An arginine on a helix of the target, a LuxR-family regulatory protein from Streptomyces, lay at the center of the site addressed by this nanobody. Its side chain offered a positive charge, hydrogen-bond donors and a flat face against which a ring could rest.

Target sequence: MRLVAEGDSLLFPAAVRRLAAGRGNESARRVLERAALTGREREVLRLMAGGLSNAEIAGRLVLGGETVKSHVSSVLAKLGARDRTQAVITAYESGFITPG

Starting nanobody: EVQLVESGGGVVQPGRSLRLSCAASGFPISETDMHWVRQAPGKGLEWIGYIDTYGFTQYNPSLKSLVTISRDDSTNTLYLQMNSLRAEDTAIYYCAKPDTDDTPPGDIGGLGYWGKGTLVTVSS

Here is the predicted structure of the unmutated complex.
Amino acid sequence: MRLVAEGDSLLFPAAVRRLAAGRGNESARRVLERAALTGREREVLRLMAGGLSNAEIAGRLVLGGETVKSHVSSVLAKLGARDRTQAVITAYESGFITPG
Amino acid sequence: EVQLVESGGGVVQPGRSLRLSCAASGFPISETDMHWVRQAPGKGLEWIGYIDTYGFTQYNPSLKSLVTISRDDSTNTLYLQMNSLRAEDTAIYYCAKPDTDDTPPGDIGGLGYWGKGTLVTVSS
């Protein structure tokens, strides 16, 4: 999806509009609960969902680039996400991130 | 110095609701995850849930329908709302904060700062 590369709000399925109405996807909530992300991993996920690159995350959190890559990989693995796009979708569907 | 003081405990009838408070000092509660944990008589510690620095909450699945965690940053106070209380909810309730941001949710061993607890007794 080319629209994912634009850096503004990702194109989301109709489920994102339901999240804006104050209701999360229960399946996505359980994925996030079972993932047991640490505080640092949750911070990384928020910055990923904000469209930041790994380098931008490293600068924001004052971390090394390899450390950020490790956190991103861990977040993806723990969420069962195949890529950043899927992880961001899960973050929104679970209610971890509310559309603003 | 980090201090956490719970209050609001007492004797309550089954089916009633109760809100516990945790007054924090020495740090802003908006800057760390804040957790609730309980210990029923003769039982081990049971993690209830947490609220993160963005207000996102997660709960122990077995308690999810009974509890809500919130906080008031202006008074530096954490809250636990408990509804439809049952006798098995009798416990000492603690608020706690982690030592570091590497603590997974539900990992009680990573909670380095604890209050003294407040006793809730649910009795008919």

Residues are numbered sequentially along each chain, not by an antibody scheme. All structures were modeled, and every verdict on binding was a prediction drawn from them, not a measurement.

That arginine, Arg42, formed salt bridges with the binder's Asp33 in CDR1 and Asp52 in CDR2, and a hydrogen bond with its Tyr50. Binder Asp52 and Tyr54 met target Arg46, while binder Phe56 lay against target Leu32 and Phe96. CDR3 followed the target from Ala36 to Arg40. Each trial was compared with the working design, the best one up to that point.

## Trial 1: Positions 33 and 50

Asp33Gly/Tyr50Gly was predicted to destabilize the complex. Glycine has no side chain to replace the salt bridge, hydrogen bond and ring packing around target Arg42. The variant could not be placed reliably, so the loss of these interactions was only a likely explanation.

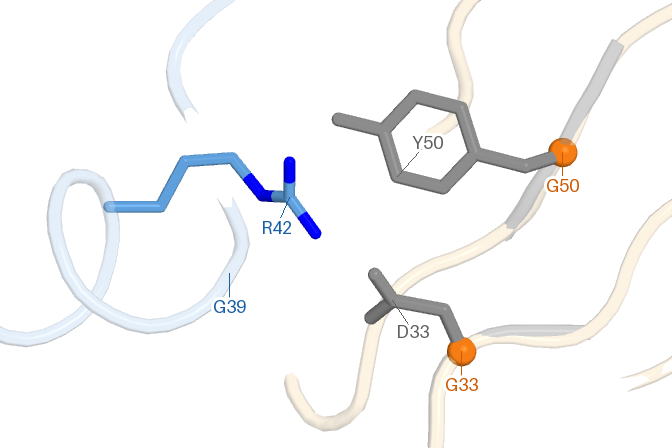
Asp33Gly/Tyr50Gly is overlaid on the earlier pose, with old side chains gray, new residues orange, and target Gly39 and Arg42 blue. Throughout, dashed lines are the polar contacts of just the one model drawn; the discussion ignores those that don't recur across predictions.

## Trial 2: Positions 33 and 105

The prediction for Asp33Trp/Pro105Val was a less stable complex. Binder Asp33 had paired with target Arg42, and Pro105 in CDR3 had rested on target Ala36. No dependable structure emerged, though a bulky, neutral indole seemed a poor substitute for a small carboxylate.

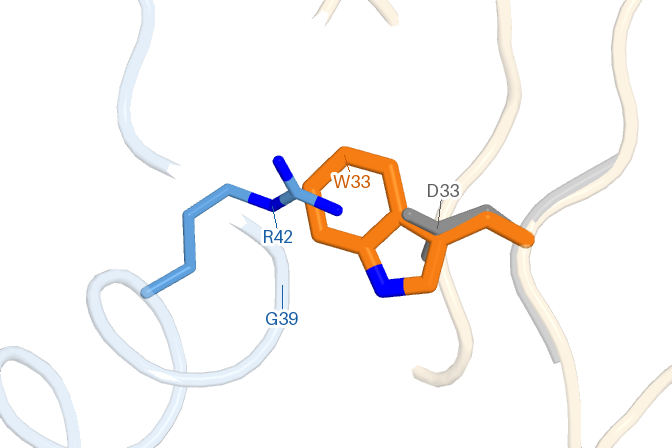
Asp33Trp is overlaid on the earlier pose beside target Gly39 and Arg42.

## Trial 3: Positions 54 and 56

Tyr54Trp/Phe56Trp, in CDR2, was predicted to stabilize the complex greatly and became the working design. Trp54 lay against target Arg46, as the tyrosine had. Trp56 kept target Leu32 and Phe96 and extended to Arg29 and Gly95. Nearby, binder Gln58 moved its hydrogen bond from the backbone of target Leu32 to that of Glu33.

The larger ring at position 56 probably covered this partly hydrophobic patch more fully, but the tryptophans arrived together and neither could take sole credit.

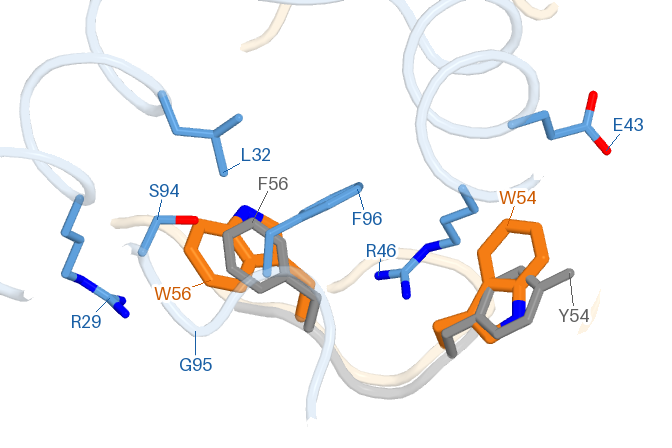
Tyr54Trp/Phe56Trp is shown with target Arg29, Leu32, Arg46, Gly95 and Phe96.

## Trial 4: Positions 103 and 105

The CDR3 pair Thr103Val/Pro105Ile was predicted to destabilize the complex. Valine, like threonine, only grazed the target around Thr38 and Gly39. Isoleucine leaned on target Arg42, whereas proline had met Ala36. Because proline restricts the backbone, its removal may also have loosened the loop.

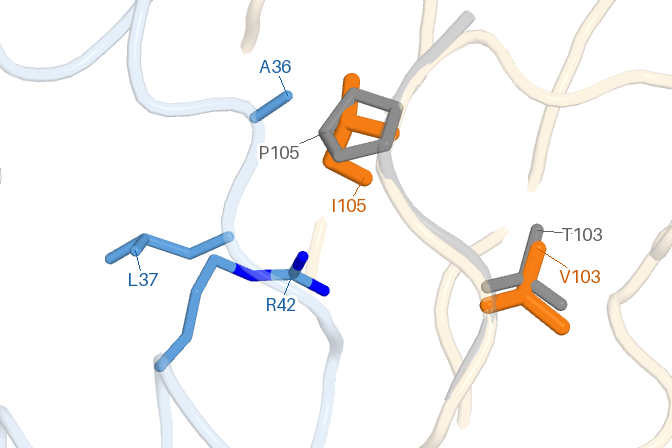
Thr103Val/Pro105Ile appears with target Ala36, Leu37 and Arg42.

## Trial 5: Positions 54 and 102

A large destabilization was predicted for Trp54Gln/Asp102Tyr. Binder Trp54 had covered target Arg46, while Asp102 had only brushed target Thr38. Losing the ring or crowding CDR3 could have been responsible, but the variant's position was too uncertain to tell.

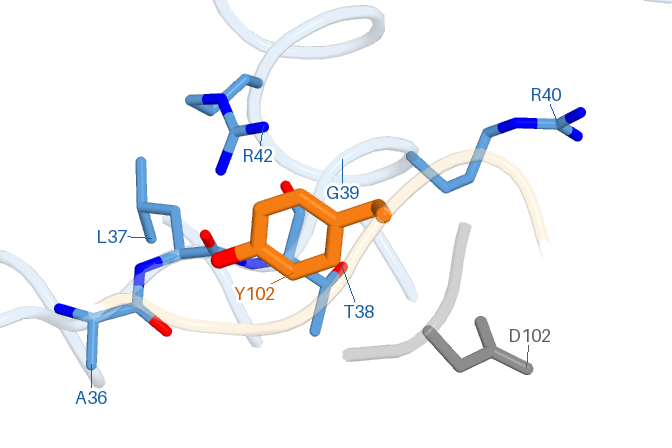
Asp102Tyr is superimposed on the earlier pose near target Ala36 through Arg40 and Arg42.

## Trial 6: Positions 56 and 58

Trp56Met/Gln58Arg was predicted to destabilize the complex severely. It removed the indole from the patch around target Leu32, along with the glutamine that bonded to the backbone of target Glu33. The new contacts could not be established; two flexible side chains may have fitted this surface poorly.

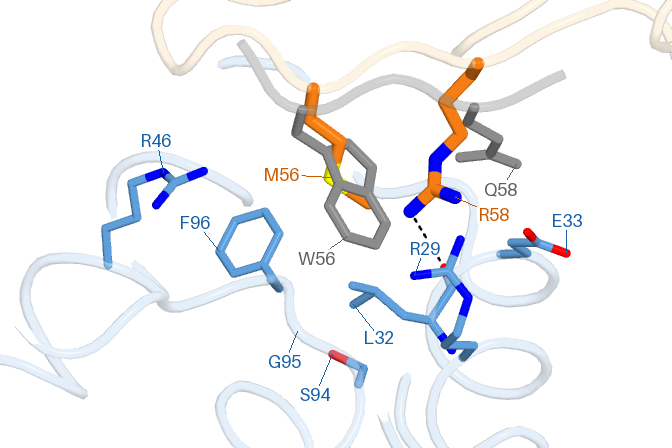
Trp56Met/Gln58Arg is drawn with target Arg29, Leu32, Glu33 and Phe96.

## Trial 7: Positions 53 and 111

Thr53Ile/Leu111Phe was predicted to stabilize the complex, and both changes were carried forward. Neither position, in CDR2 and CDR3 respectively, touched the target consistently before or after. Elsewhere, binder Trp54 gained packing against target Arg42, and binder Asp52 lost its salt bridge to target Arg46. An indirect adjustment of the loops was plausible, but the contacts did not clearly explain the gain.

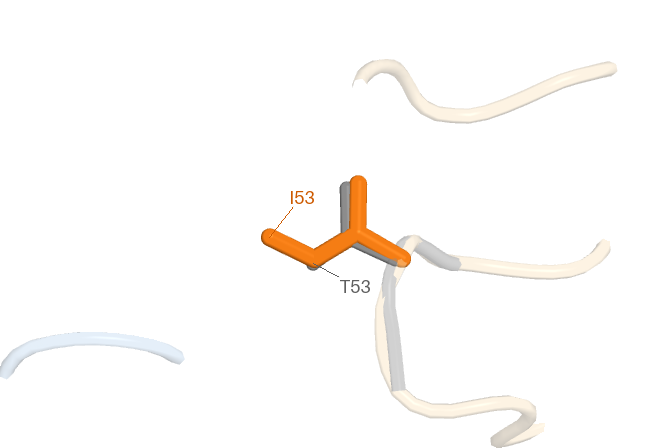
Thr53Ile is shown with no target residue near enough to draw.

## Trial 8: Positions 33 and 50

With Asp33Asn/Tyr50Phe, the complex was predicted to lose stability. Asparagine only skimmed target Gly39 and Arg42, without the salt bridge. Phenylalanine still lay against Arg42 but lacked the hydroxyl for a hydrogen bond. Since both changes nearly preserved shape, the result suggested that the charge, the hydroxyl or both mattered.

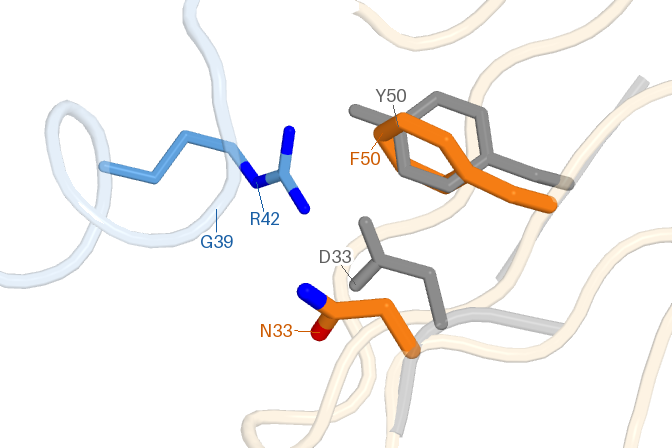
Asp33Asn/Tyr50Phe appears beside target Gly39 and Arg42.

## Trial 9: Positions 50 and 58

Tyr50Lys/Gln58Val was predicted to destabilize the complex greatly. The old side chains had hydrogen-bonded to target Arg42 and the backbone of target Glu33. No reliable arrangement was found for the variant, but lysine might have repelled the arginine, and valine's side chain cannot form hydrogen bonds.

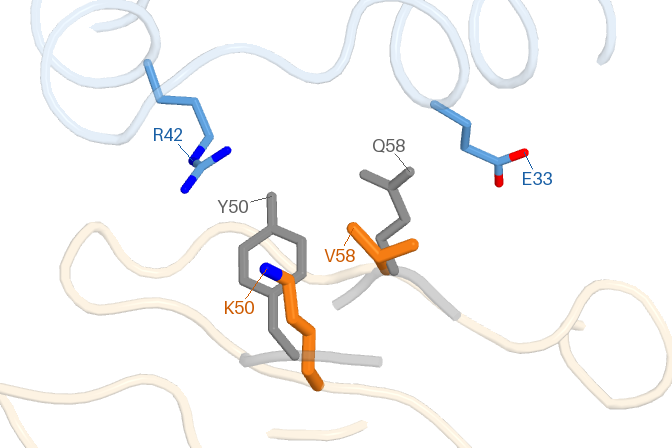
Tyr50Lys/Gln58Val is shown with target Glu33 and Arg42.

## Trial 10: Positions 33 and 105

For Asp33Leu/Pro105Asn, predicted stability fell sharply. As in trial 2, the binder gave up a carboxylate paired with target Arg42 and the proline resting on target Ala36, and its placement became uncertain. Quite different replacements had now fared poorly, hinting that the cost lay in what was removed.

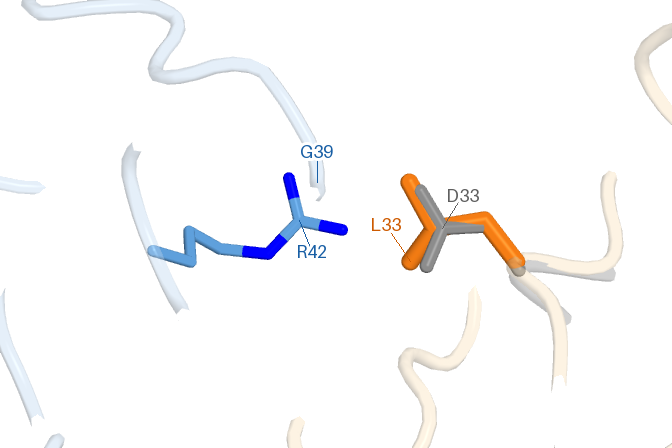
Asp33Leu is laid over the earlier pose near target Gly39 and Arg42.

## Trial 11: Positions 33 and 50

Asp33Leu/Tyr50Ala was predicted to destabilize the complex strongly. Leucine made only glancing contact with target Arg42, and alanine made no lasting contact at all. Binder Gln58 picked up a hydrogen bond to that arginine, apparently too little to replace the salt bridge and the tyrosine's interactions.

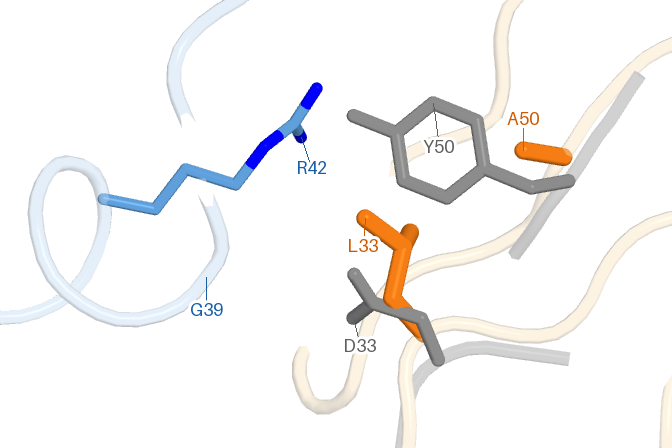
Asp33Leu/Tyr50Ala is drawn beside target Gly39 and Arg42.

## Trial 12: Positions 54 and 56

Trp54Tyr/Trp56Phe restored the original rings and was predicted to destabilize the complex greatly. Binder position 54 kept target Arg46 but lost Arg42 and Glu43; position 56 kept target Leu32 and Phe96 but lost Arg29 and Gly95. A backbone hydrogen bond from binder Thr57 to target Arg29 also disappeared. Although binder Asp52 regained its salt bridge to target Arg46, the broader coverage by tryptophan seemed to be worth more, in agreement with trial 3.

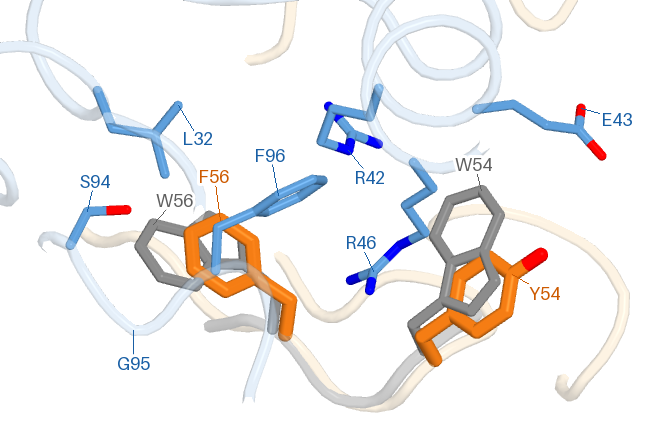
Trp54Tyr/Trp56Phe appears with target Leu32, Arg42, Glu43, Arg46, Gly95 and Phe96.

## Trial 13: Positions 52 and 101

A much less stable complex was predicted for Asp52Arg/Asp101Tyr. Binder Asp52 had paired with target Arg42. In CDR3, Asp101 had formed a salt bridge with target Arg40 and main-chain hydrogen bonds with Gly39 and Arg40. The variant gave no trustworthy structure, but removing two acids and adding a base probably suited this arginine-rich surface badly.

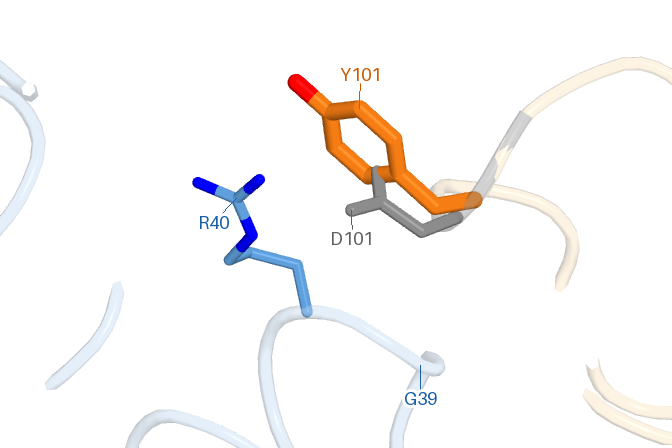
Asp101Tyr is superimposed on the earlier pose beside target Gly39 and Arg40.

## Trial 14: Positions 54 and 56

Trp54Gln/Trp56Phe was predicted to destabilize the complex markedly. The packing of Gln54 shrank to target Arg46, and that of Phe56 to target Leu32 and Phe96. Binder Gln58 also lost its hydrogen bond to target Glu33. Once again, the return of the salt bridge between binder Asp52 and target Arg46 apparently could not offset a smaller footprint.

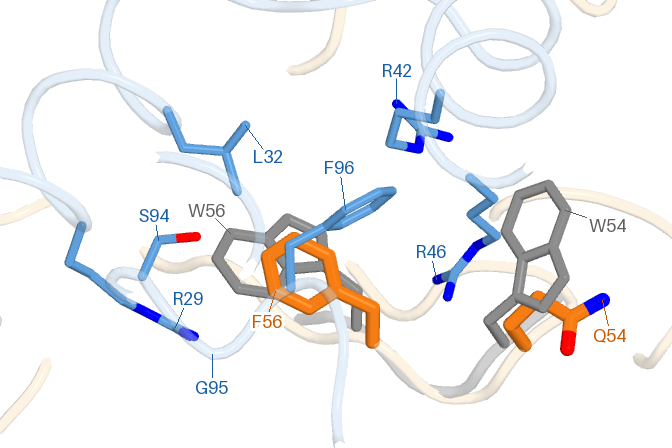
Trp54Gln/Trp56Phe is shown with target Arg29, Leu32, Arg42, Arg46 and Phe96.

## Trial 15: Positions 56 and 101

Trp56Phe/Asp101Tyr brought a large predicted destabilization. Phenylalanine again fell short of target Arg29 and Gly95, and binder Gln58 lost its bond to target Glu33. Tyr101 kept the main-chain hydrogen bonds and added packing against target Glu43, but gave up the salt bridge to Arg40. Removing a negative charge from beside that glutamate thus seemed insufficient to cover the combined losses.

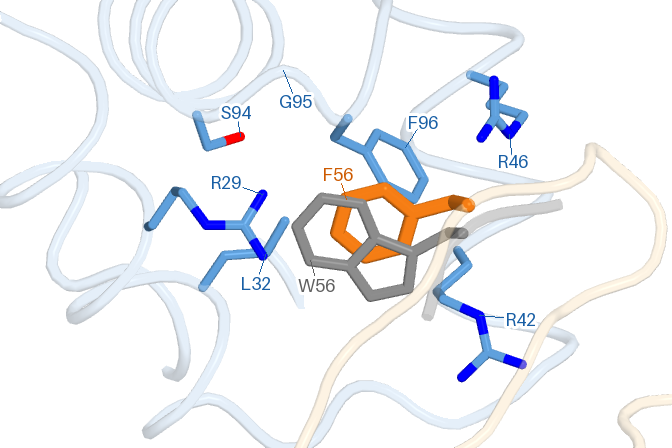
Trp56Phe is drawn with target Arg29, Leu32, Gly95 and Phe96.

## Trial 16: Positions 56 and 102

Trp56Val/Asp102Tyr was predicted to destabilize the complex severely, and no clear binding geometry emerged. Valine was probably too small to span the target patch that tryptophan had covered. Binder Asp102 had only grazed target Thr38, Arg40 and His71, but tyrosine there also featured in trial 5 and could have carried its own cost.

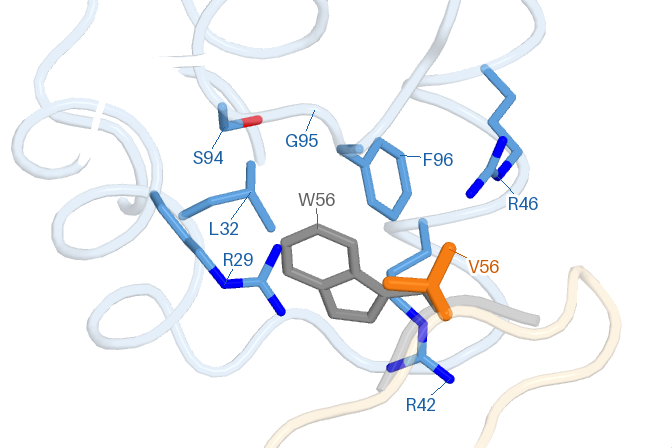
Trp56Val is overlaid on the earlier pose near target Arg29, Leu32, Gly95 and Phe96.

## Trial 17: Positions 33 and 50

Predicted stability dropped steeply with Asp33Gln/Tyr50Trp. The carboxylate and phenol that had held target Arg42 were both gone, and their replacements could not be located with confidence. Glutamine lacks the charge, and tryptophan may have been too large for the tyrosine's place.

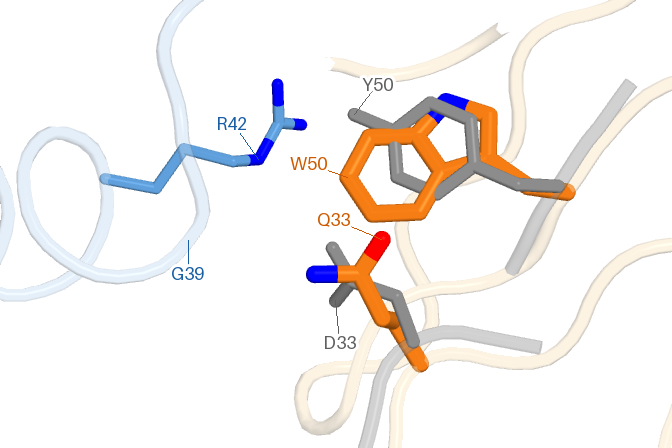
Asp33Gln/Tyr50Trp appears with target Gly39 and Arg42.

## Trial 18: Positions 103 and 105

Thr103Leu/Pro105Leu was predicted to destabilize the complex greatly. Like their predecessors, Leu103 brushed target Thr38 and Gly39 and Leu105 rested on target Ala36. Between them, however, binder Pro104 lost its packing against Thr38. This suggested an altered loop shape, although so modest a difference did not fully explain the size of the effect.

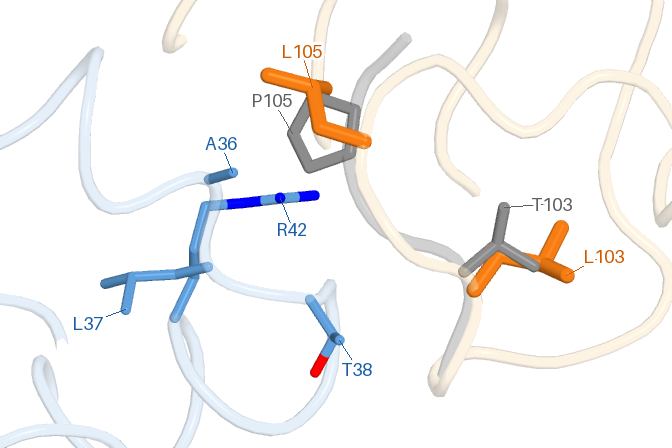
Thr103Leu/Pro105Leu is shown with target Ala36, Leu37, Thr38 and Arg42.

## Trial 19: Positions 32 and 103

Thr32Ser/Thr103Val was predicted to stabilize the complex and entered the working design. Binder position 32, in CDR1, had no persistent contact with either side chain, and position 103 still only skimmed target Thr38 and Gly39. The contacts therefore left the gain unexplained. Valine's presence here pointed to Pro105Ile as the liability in trial 4, though the backgrounds differed.

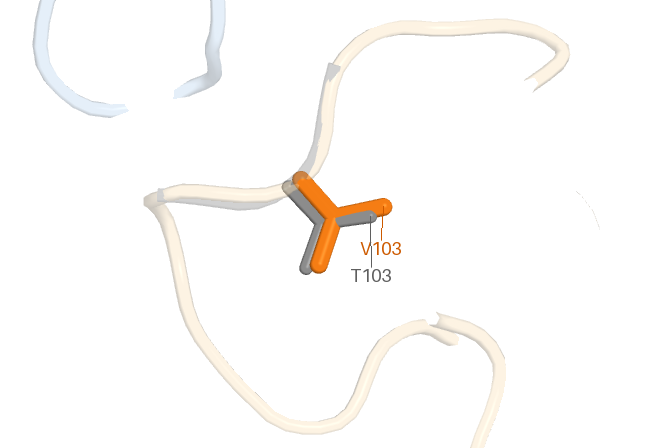
Thr103Val appears with no target residue close enough to include.

## The resulting design

The best design came from trial 19 and carried Thr32Ser/Thr53Ile/Tyr54Trp/Phe56Trp/Thr103Val/Leu111Phe. Its interface was modeled with confidence, and its complex was predicted to be far more stable than the starting one.

Final nanobody: EVQLVESGGGVVQPGRSLRLSCAASGFPISESDMHWVRQAPGKGLEWIGYIDIWGWTQYNPSLKSLVTISRDDSTNTLYLQMNSLRAEDTAIYYCAKPDTDDVPPGDIGGFGYWGKGTLVTVSS

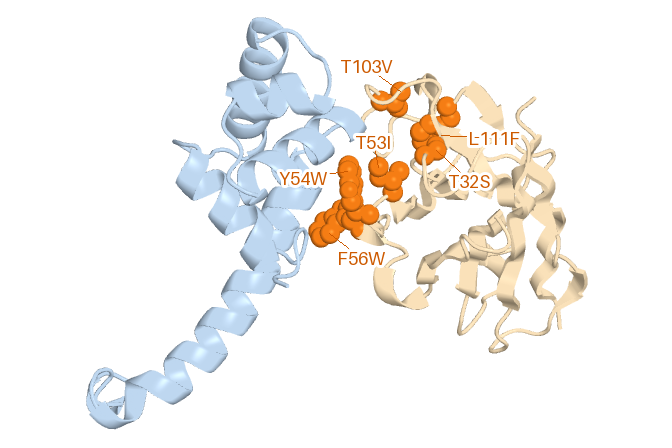
The whole final complex is shown with the target pale blue, the binder pale orange and side chains that differ from the start as orange spheres.

The predictions favored a binder that surrounded target Arg42 with aspartates at positions 33 and 52 and a tyrosine at 50. Beside this polar center they favored tryptophans at 54 and 56, the first across target Arg42, Glu43 and Arg46, the second over target Arg29, Leu32, Gly95 and Phe96. The preferred binder also kept Gln58 for the backbone of target Glu33, Asp101 for target Arg40, and prolines at 104 and 105 against target Thr38 and Ala36.

Because changes came in pairs, these preferences were firmer for groups than for single residues. Positions with little or no target contact left room for improvement. The changes to avoid, by these predictions, were those that removed acids or added positive charge near the target's arginines, shrank the tryptophans, or replaced binder Tyr50 or Pro105.